Tuning a minibinder against Listeria Antigen B

The target was Antigen B from Listeria, possibly a single domain of it: MKSLSFMRVLEAVRTMLQEKGGLDISIVMRDQVEMPTTMIEMIDQEEEESQTAWKEKYRFAIHHYTNETDLAGVEKIDTLIQTGFTLPEGYKLIAVRHYGKQNLVKENTLIHAKTSFEVSICRELKVKI

The starting binder was: SKFKKSKNEKLLDEAYELLAGGDKSPDKEKMKAYKKFANKKRKFIASVQKFLAKVEKSGKKDDKEVDKAEEKAEEAYEEYIDSIQEAVEVSNQ

Backbone model:
């Protein structure tokens, strides 16, 4: 039984943000900042095996950069990731969980908002007896 | 699992700080590791962008070119993650 690749989960999240939010999502490079911009970063993947199911956790950070104190863009992103997204047949979205938020003031009054979230996906395994 | 949740995110943050000039006076070995990380990051990002572009053009179903781009992006991801661990380990020497 094959785990859903991190690339497919990334594609599903990016597609949801683009279609539902109208966001132009780039892949994070972190060494260059343009404003306003929204980027997605792939953090890690963790696999858990249980007696009845395989669980995969996929962790991402959404980075939003702005010169303005209005963080409406951050709140929009937070709302959208809670709505979930479409996965390929045979995979189920179990949960989307925020596990961290940071707001940093960078040089020249640049605001960098980072929202970390975790997606839990499973494909049901046959019961082992 | 290669990474624990909070430890892995910390490693990523540390590695990106190193690329942003967080190590002011790196020796030759550190410079080589940082350059390798930067190169693997660039390759990884490009491979993900290529995969996403092929998905958009193909309509997402049963496309061998998409599957090939996916495999290449997964390989680049593993190399990128390995380079993060190396850069952080070398930085602590």
């Amino acid at each position: 039984m094959k785990s859903l690749s991190f690339m497919r989960v990334l594609e599903a999240v990016r597609t949801m943000l683009q279609e539902k939010g109208g966001l132009d999502i780039s892949i994070v490079m972190r060494d260059q900042v343009e404003m306003p911009t929204t980027m997605i970063e792939m953090i890690d993947q963790e696999e858990e095996e249980s007696q009845t199911a395989w669980k995969e956790k996929y962790r991402f950070a959404i980075h939003h950069y702005t010169n303005e104190t209005d963080l409406a863009g951050v709140e929009k992103i937070d709302t959208l990731i809670q709505t979930g997204f479409t996965l390929p047949e045979g995979y189920k979205l179990i949960a989307v969980r925020h596990y961290g938020k940071q707001n940093l003031v960078k040089e020249n009054t640049l605001i960098h908002a980072k929202t970390s979230f975790e997606v839990s996906i499973c494909r049901e395994l046959k019961v082992k007896i | 699992s290669k990474f624990k949740k909070s430890k892995n995110e910390k490693l990523l943050d540390e590695a990106y700080e190193l690329l942003a000039g967080g190590d002011k006076s790196p020796d030759k070995e550190k410079m080589k590791a940082y350059k390798k990380f930067a190169n693997k990051k660039r390759k990884f990002i490009a491979s993900v962008q290529k995969f996403l572009a092929k998905v958009e053009k193909s309509g997402k179903k049963d496309d061998k070119e998409v599957d090939k781009a996916e495999e290449k992006a997964e390989e680049a991801y593993e190399e990128y993650i390995d380079s993060i661990q190396e850069a952080v380990e070398v930085s602590n020497q």

All structures and binding outcomes here were computed, and none was measured in the laboratory.

1. The first step combined binder substitutions E9N, V48A and E74Y. E9 hydrogen-bonded to target Y99 and S116 and paired with K114, V48 touched target M7 and I27, and E74 hydrogen-bonded to target S5. Predicted binding was weaker, so the starting binder remained the working design. No reliable pose emerged, but losing E9's charge or V48's packing could have mattered.

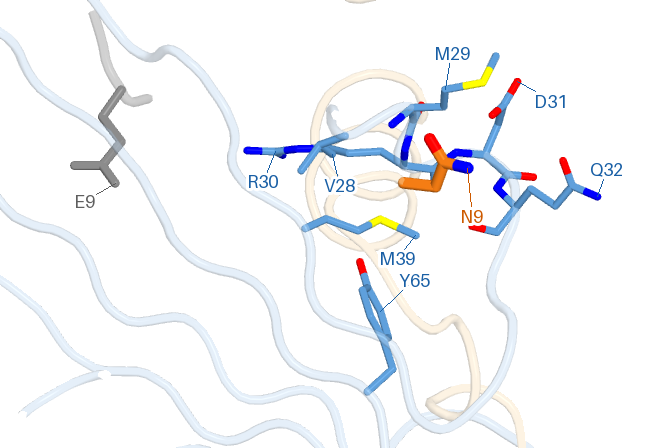
E9N overlaid on the earlier pose near target M29 and R30, with the old side chain gray, the new one orange and target residues blue. Each close-up shows one of several predicted models, with close polar atoms joined by dashes; some don't hold up in repeat predictions, and the text doesn't count them.

2. Next came K5L and F51I. The binder's K5, in the opening loop, lay against target R59 and Y99, while F51 on helix 2 covered target M7, R8 and E11. Computed binding went down sharply, and both were dropped. The binder's placement was uncertain, though isoleucine may have been a poor replacement for the broad ring.

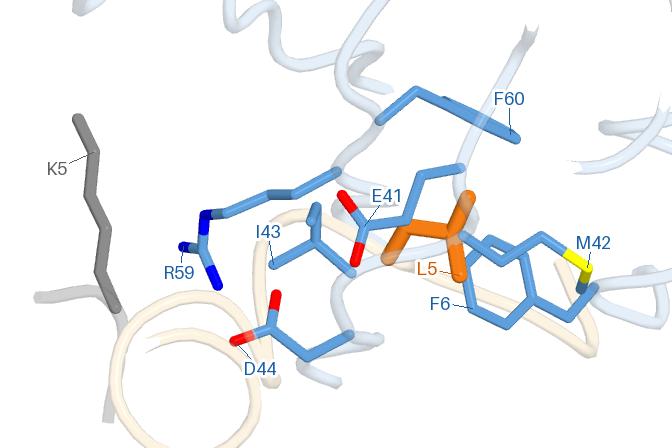
K5L overlaid on the earlier pose near target D44 and R59.

3. E56A removed a helix 2 glutamate that formed a salt bridge with target R14. It was predicted to be tolerated, with no clear gain, and was not kept. Alanine made no lasting contact, while binder F3 picked up target R97 and Y99. The bridge was apparently dispensable.

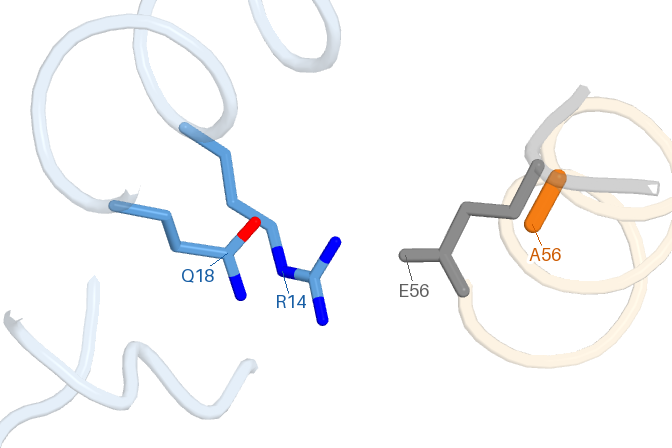
E56A beside target R14 and Q18.

4. V48F on helix 2 and A73W on helix 3 enlarged two residues that both touched target M7. The variant was expected to be a much weaker binder and was discarded. It had no dependable pose, perhaps because two large rings overfilled the space around that methionine.

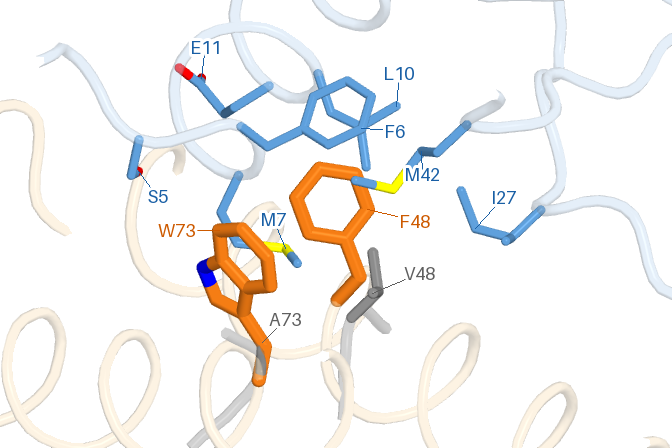
V48F and A73W overlaid on the earlier pose around target M7 and I27.

5. F51L changed only the ring lying across target M7, R8 and E11. Computed binding went down, and phenylalanine stayed. The new contacts were uncertain, but since leucine is also hydrophobic, the ring's size or flat shape probably mattered.

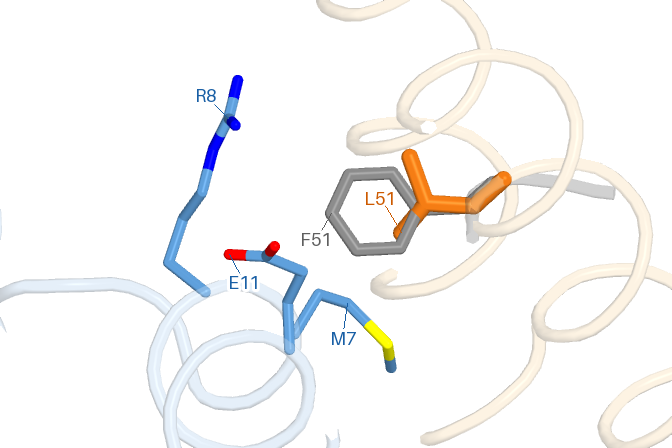
F51L overlaid on the earlier pose near target M7, R8 and E11.

6. I45K replaced a helix 2 isoleucine resting on target M29. Predicted binding was much stronger, and this became the working design. K45 kept the M29 contact and added a salt bridge to target D31, while binder N8 gained a hydrogen bond to the backbone of target I43. Lysine likely suited both neighbors, offering a hydrocarbon stem to the methionine and a positive tip to the aspartate.

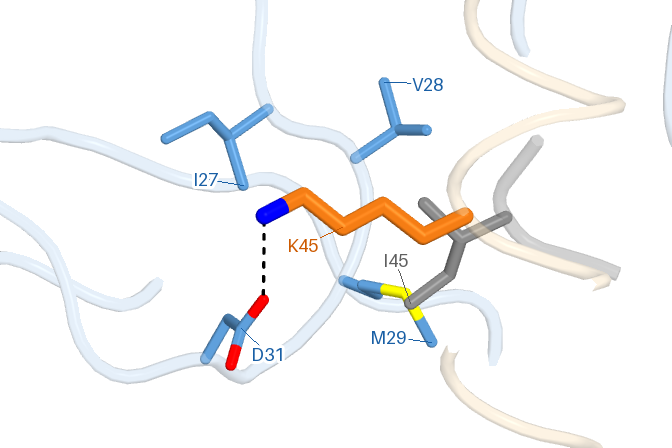
I45K beside target M29 and D31.

7. This step paired V55K with Y80Q. V55 on helix 2 touched target E11, and Y80 on helix 3 only grazed target M29 and E41. The pair was predicted to be highly damaging and was left behind. Lysine might have paired with E11, but no trustworthy pose emerged, and the contacts did not explain the loss.

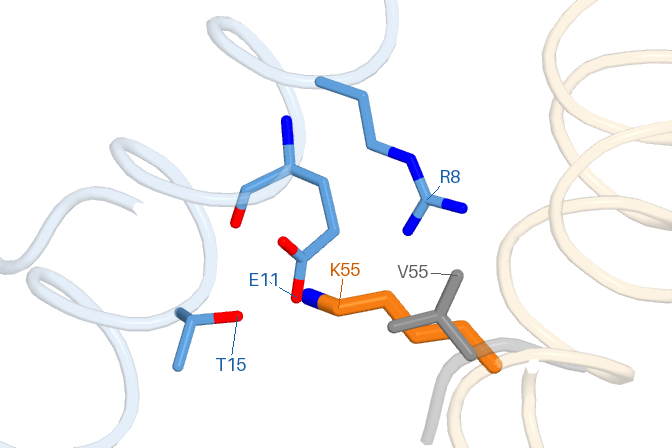
V55K overlaid on the earlier pose near target R8 and E11.

8. Y77I replaced a helix 3 tyrosine that sat against target F6, M7 and M42 and hydrogen-bonded to the I43 backbone. Computed binding went down steeply, so tyrosine stayed. The variant could not be placed reliably. A short, branched side chain probably could not cover this hydrophobic patch as a ring did.

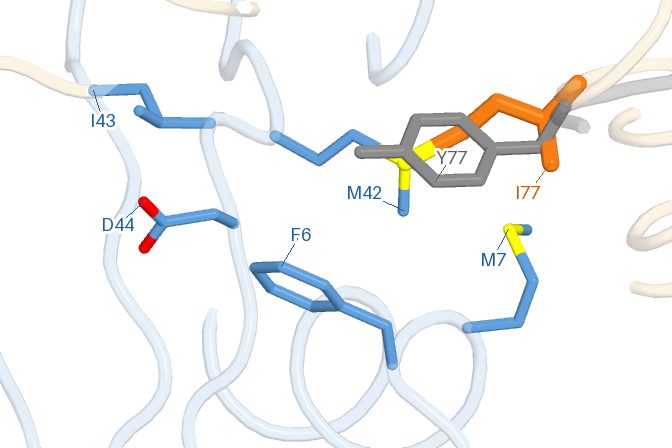
Y77I near target F6, M7 and M42.

9. Q49W put tryptophan on helix 2, where glutamine had just brushed target I27. Predicted binding was weaker, and the substitution was dropped. W49 reached target R14, S26 and I27, while binder Y77 lost its hydrogen bond. The added bulk may have disturbed the fit elsewhere, outweighing its new contacts.

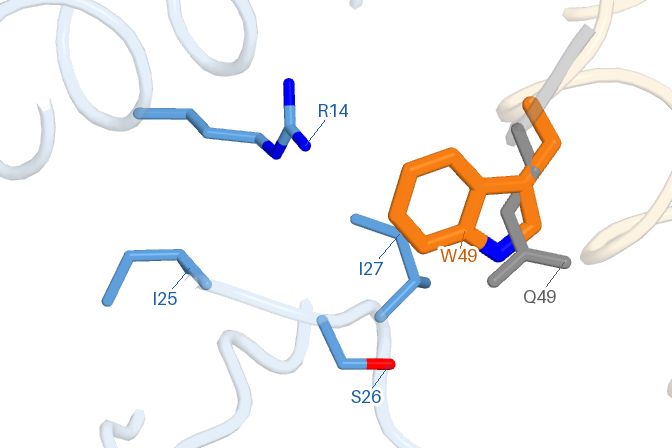
Q49W beside target R14, S26 and I27.

10. F3D, E70K and E74M came together. F3 in the opening loop touched target Y99. On helix 3, both glutamates hydrogen-bonded to target S5, and E70 also paired with target R8. Expected to be a far weaker binder, the variant was set aside. Its pose was unresolved, but repulsion between K70 and target R8 was a plausible cause, as was losing the F3 ring.

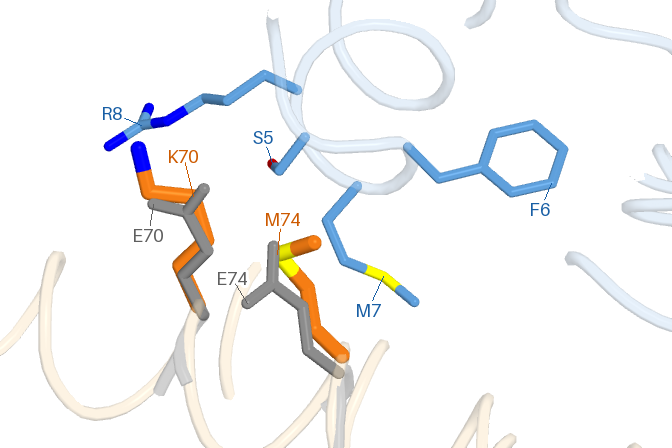
E70K and E74M overlaid on the earlier pose near target S5 and R8.

11. K41Q was tried with A73M. K41 on helix 2 touched target M29 and formed a salt bridge with D31, while A73 sat against target M7. Computed binding went far down, and neither was kept. No convincing pose emerged. As in step 4, a larger residue at position 73 may have crowded M7, although neither step isolated that change.

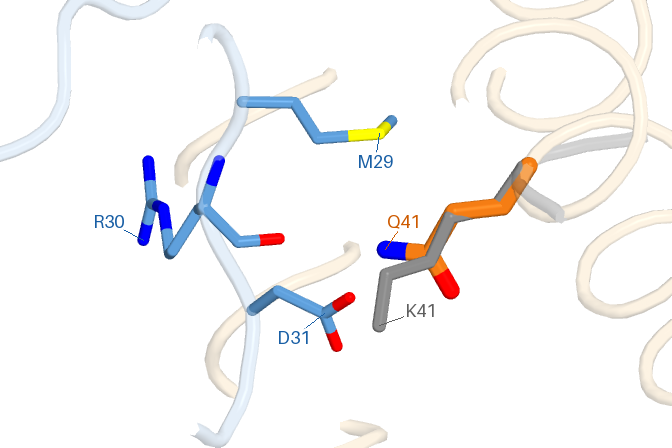
K41Q overlaid on the earlier pose near target M29 and D31.

12. The next substitutions were D13S and Y16R on helix 1 and F44V on helix 2. D13 paired with target R30 and K114, Y16 leaned on R30, and F44 touched target M7, M29 and M42. Predicted binding was much weaker, leaving the working design unchanged. The binder shifted: S13 had no stable partner, R16 skimmed target V33, and V44 met target I27 and V28. Lost salt bridges and reduced hydrophobic packing may both have contributed.

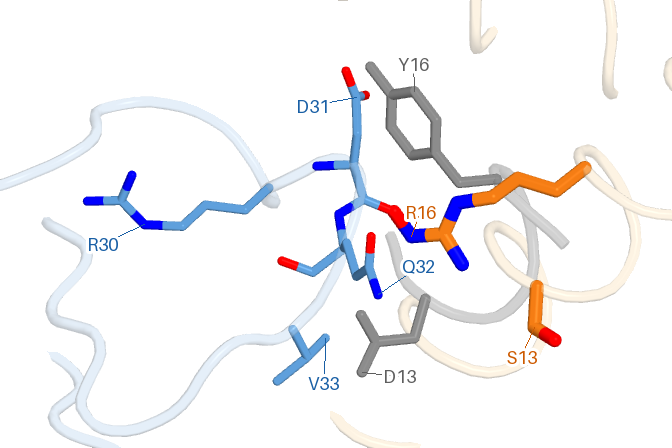
Y16R and D13S near target R30 and V33, with the old binder overlaid on the new pose.

13. S6T accompanied Y77F. The binder's loop residue S6 hydrogen-bonded to target D44, and Y77 contacted target F6, M7, M42 and the I43 backbone. The pair was predicted to be advantageous and entered the working design. T6 kept the D44 bond and added contact with target R59. F77 still lay against F6 and M42, suggesting that the ring mattered more than the tyrosine hydroxyl. Either substitution could have supplied the gain.

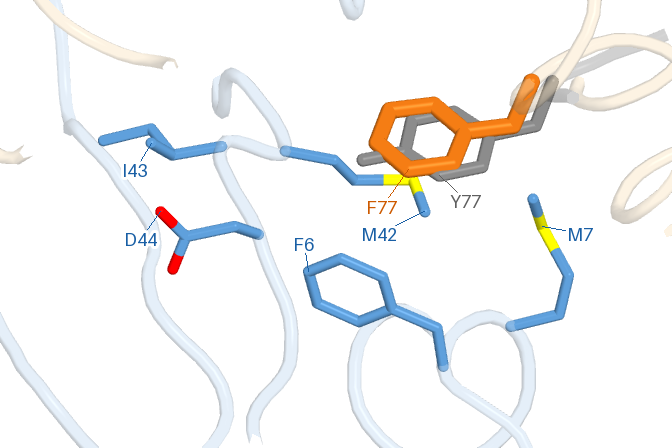
Y77F beside target F6, M42 and I43.

14. E74M was now tried alone, replacing the helix 3 glutamate that hydrogen-bonded to target S5. Computed binding stayed about level, and glutamate was retained. M74 settled against target F6 and M7, while binder F77 lost touch with F6, possibly an even trade. This pointed to F3D or E70K as the likelier trouble in step 10.

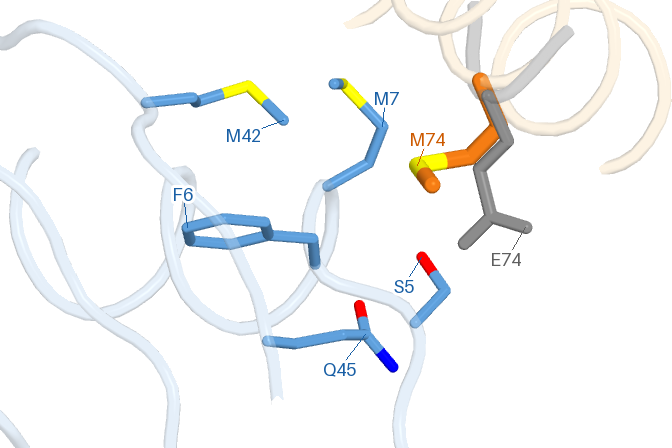
E74M beside target S5, F6 and M7.

15. E9Y, V55S and F77I altered all three helices. E9 bonded to target Y99, S116 and K114, V55 touched target E11, and F77 covered target F6 and M42. The combination was predicted to be severely damaging and was not adopted. There was no reliable pose. Isoleucine at 77 had already fared badly alone, and disrupting E9's polar network may have added to the cost.

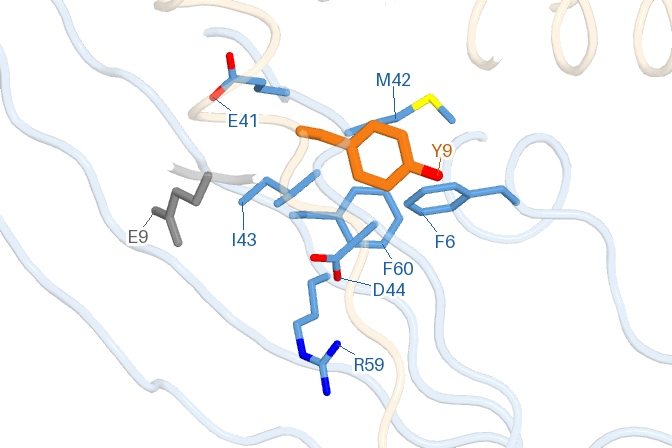
E9Y overlaid on the earlier pose near target E41, I43 and R59.

16. K2N, K30A and K41A removed three lysines. K2 in the loop and K30 on helix 2 had no regular target partner, whereas K41 touched target M29 and paired with D31. Computed binding went up, and all three were kept. A41 still touched M29, binder R42 joined it there, and K45 reached target V28 while holding its D31 bridge. K45 may have made the K41 bridge redundant, but the contacts did not single out a cause for the gain.

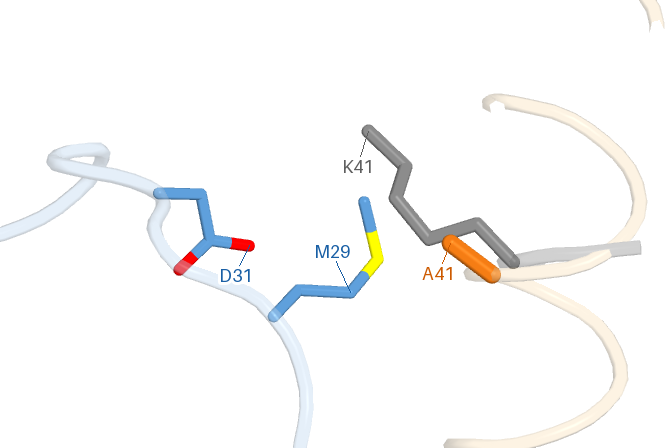
K41A beside target M29 and D31.

The best design carried K2N, S6T, K30A, K41A, I45K and Y77F, and was expected to be a much stronger binder than the start: SNFKKTKNEKLLDEAYELLAGGDKSPDKEAMKAYKKFANKARKFKASVQKFLAKVEKSGKKDDKEVDKAEEKAEEAFEEYIDSIQEAVEVSNQ

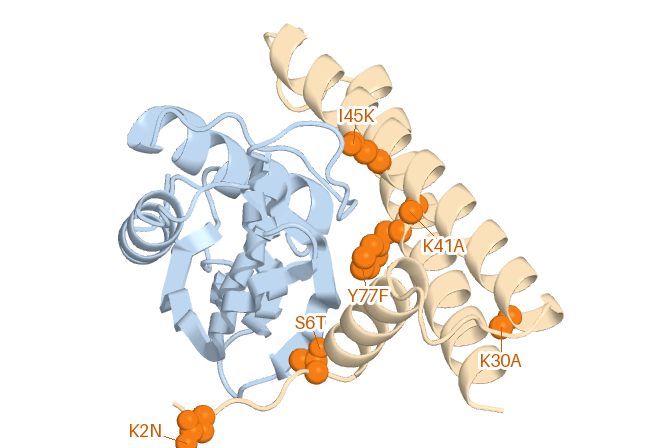
The final complex, with the target pale blue, the binder pale orange and side chains that differ from the start as orange spheres.

The predictions favored a close hydrophobic fit over target F6, M7, I27, V28 and M42, supplied by binder F44, V48, F51, A73 and F77. Single substitutions supported aromatic rings at 51 and 77. The case for a ring at 44 and small residues at 48 and 73 rested on combined changes.

Around that patch, the predictions favored complementary charges, most clearly a lysine at binder position 45 spanning target M29 and D31. The best design also kept E9 and D13 facing target K114, and E70 facing target R8, though none was tested alone. Binder positions 56 and 74 were more forgiving, and position 41 did not need its charge with K45 present. The computed results argued against aliphatic replacements for the rings, tryptophan at 49 and, less certainly, added bulk at 48 and 73 or removal of the acids at 9, 13 and 70.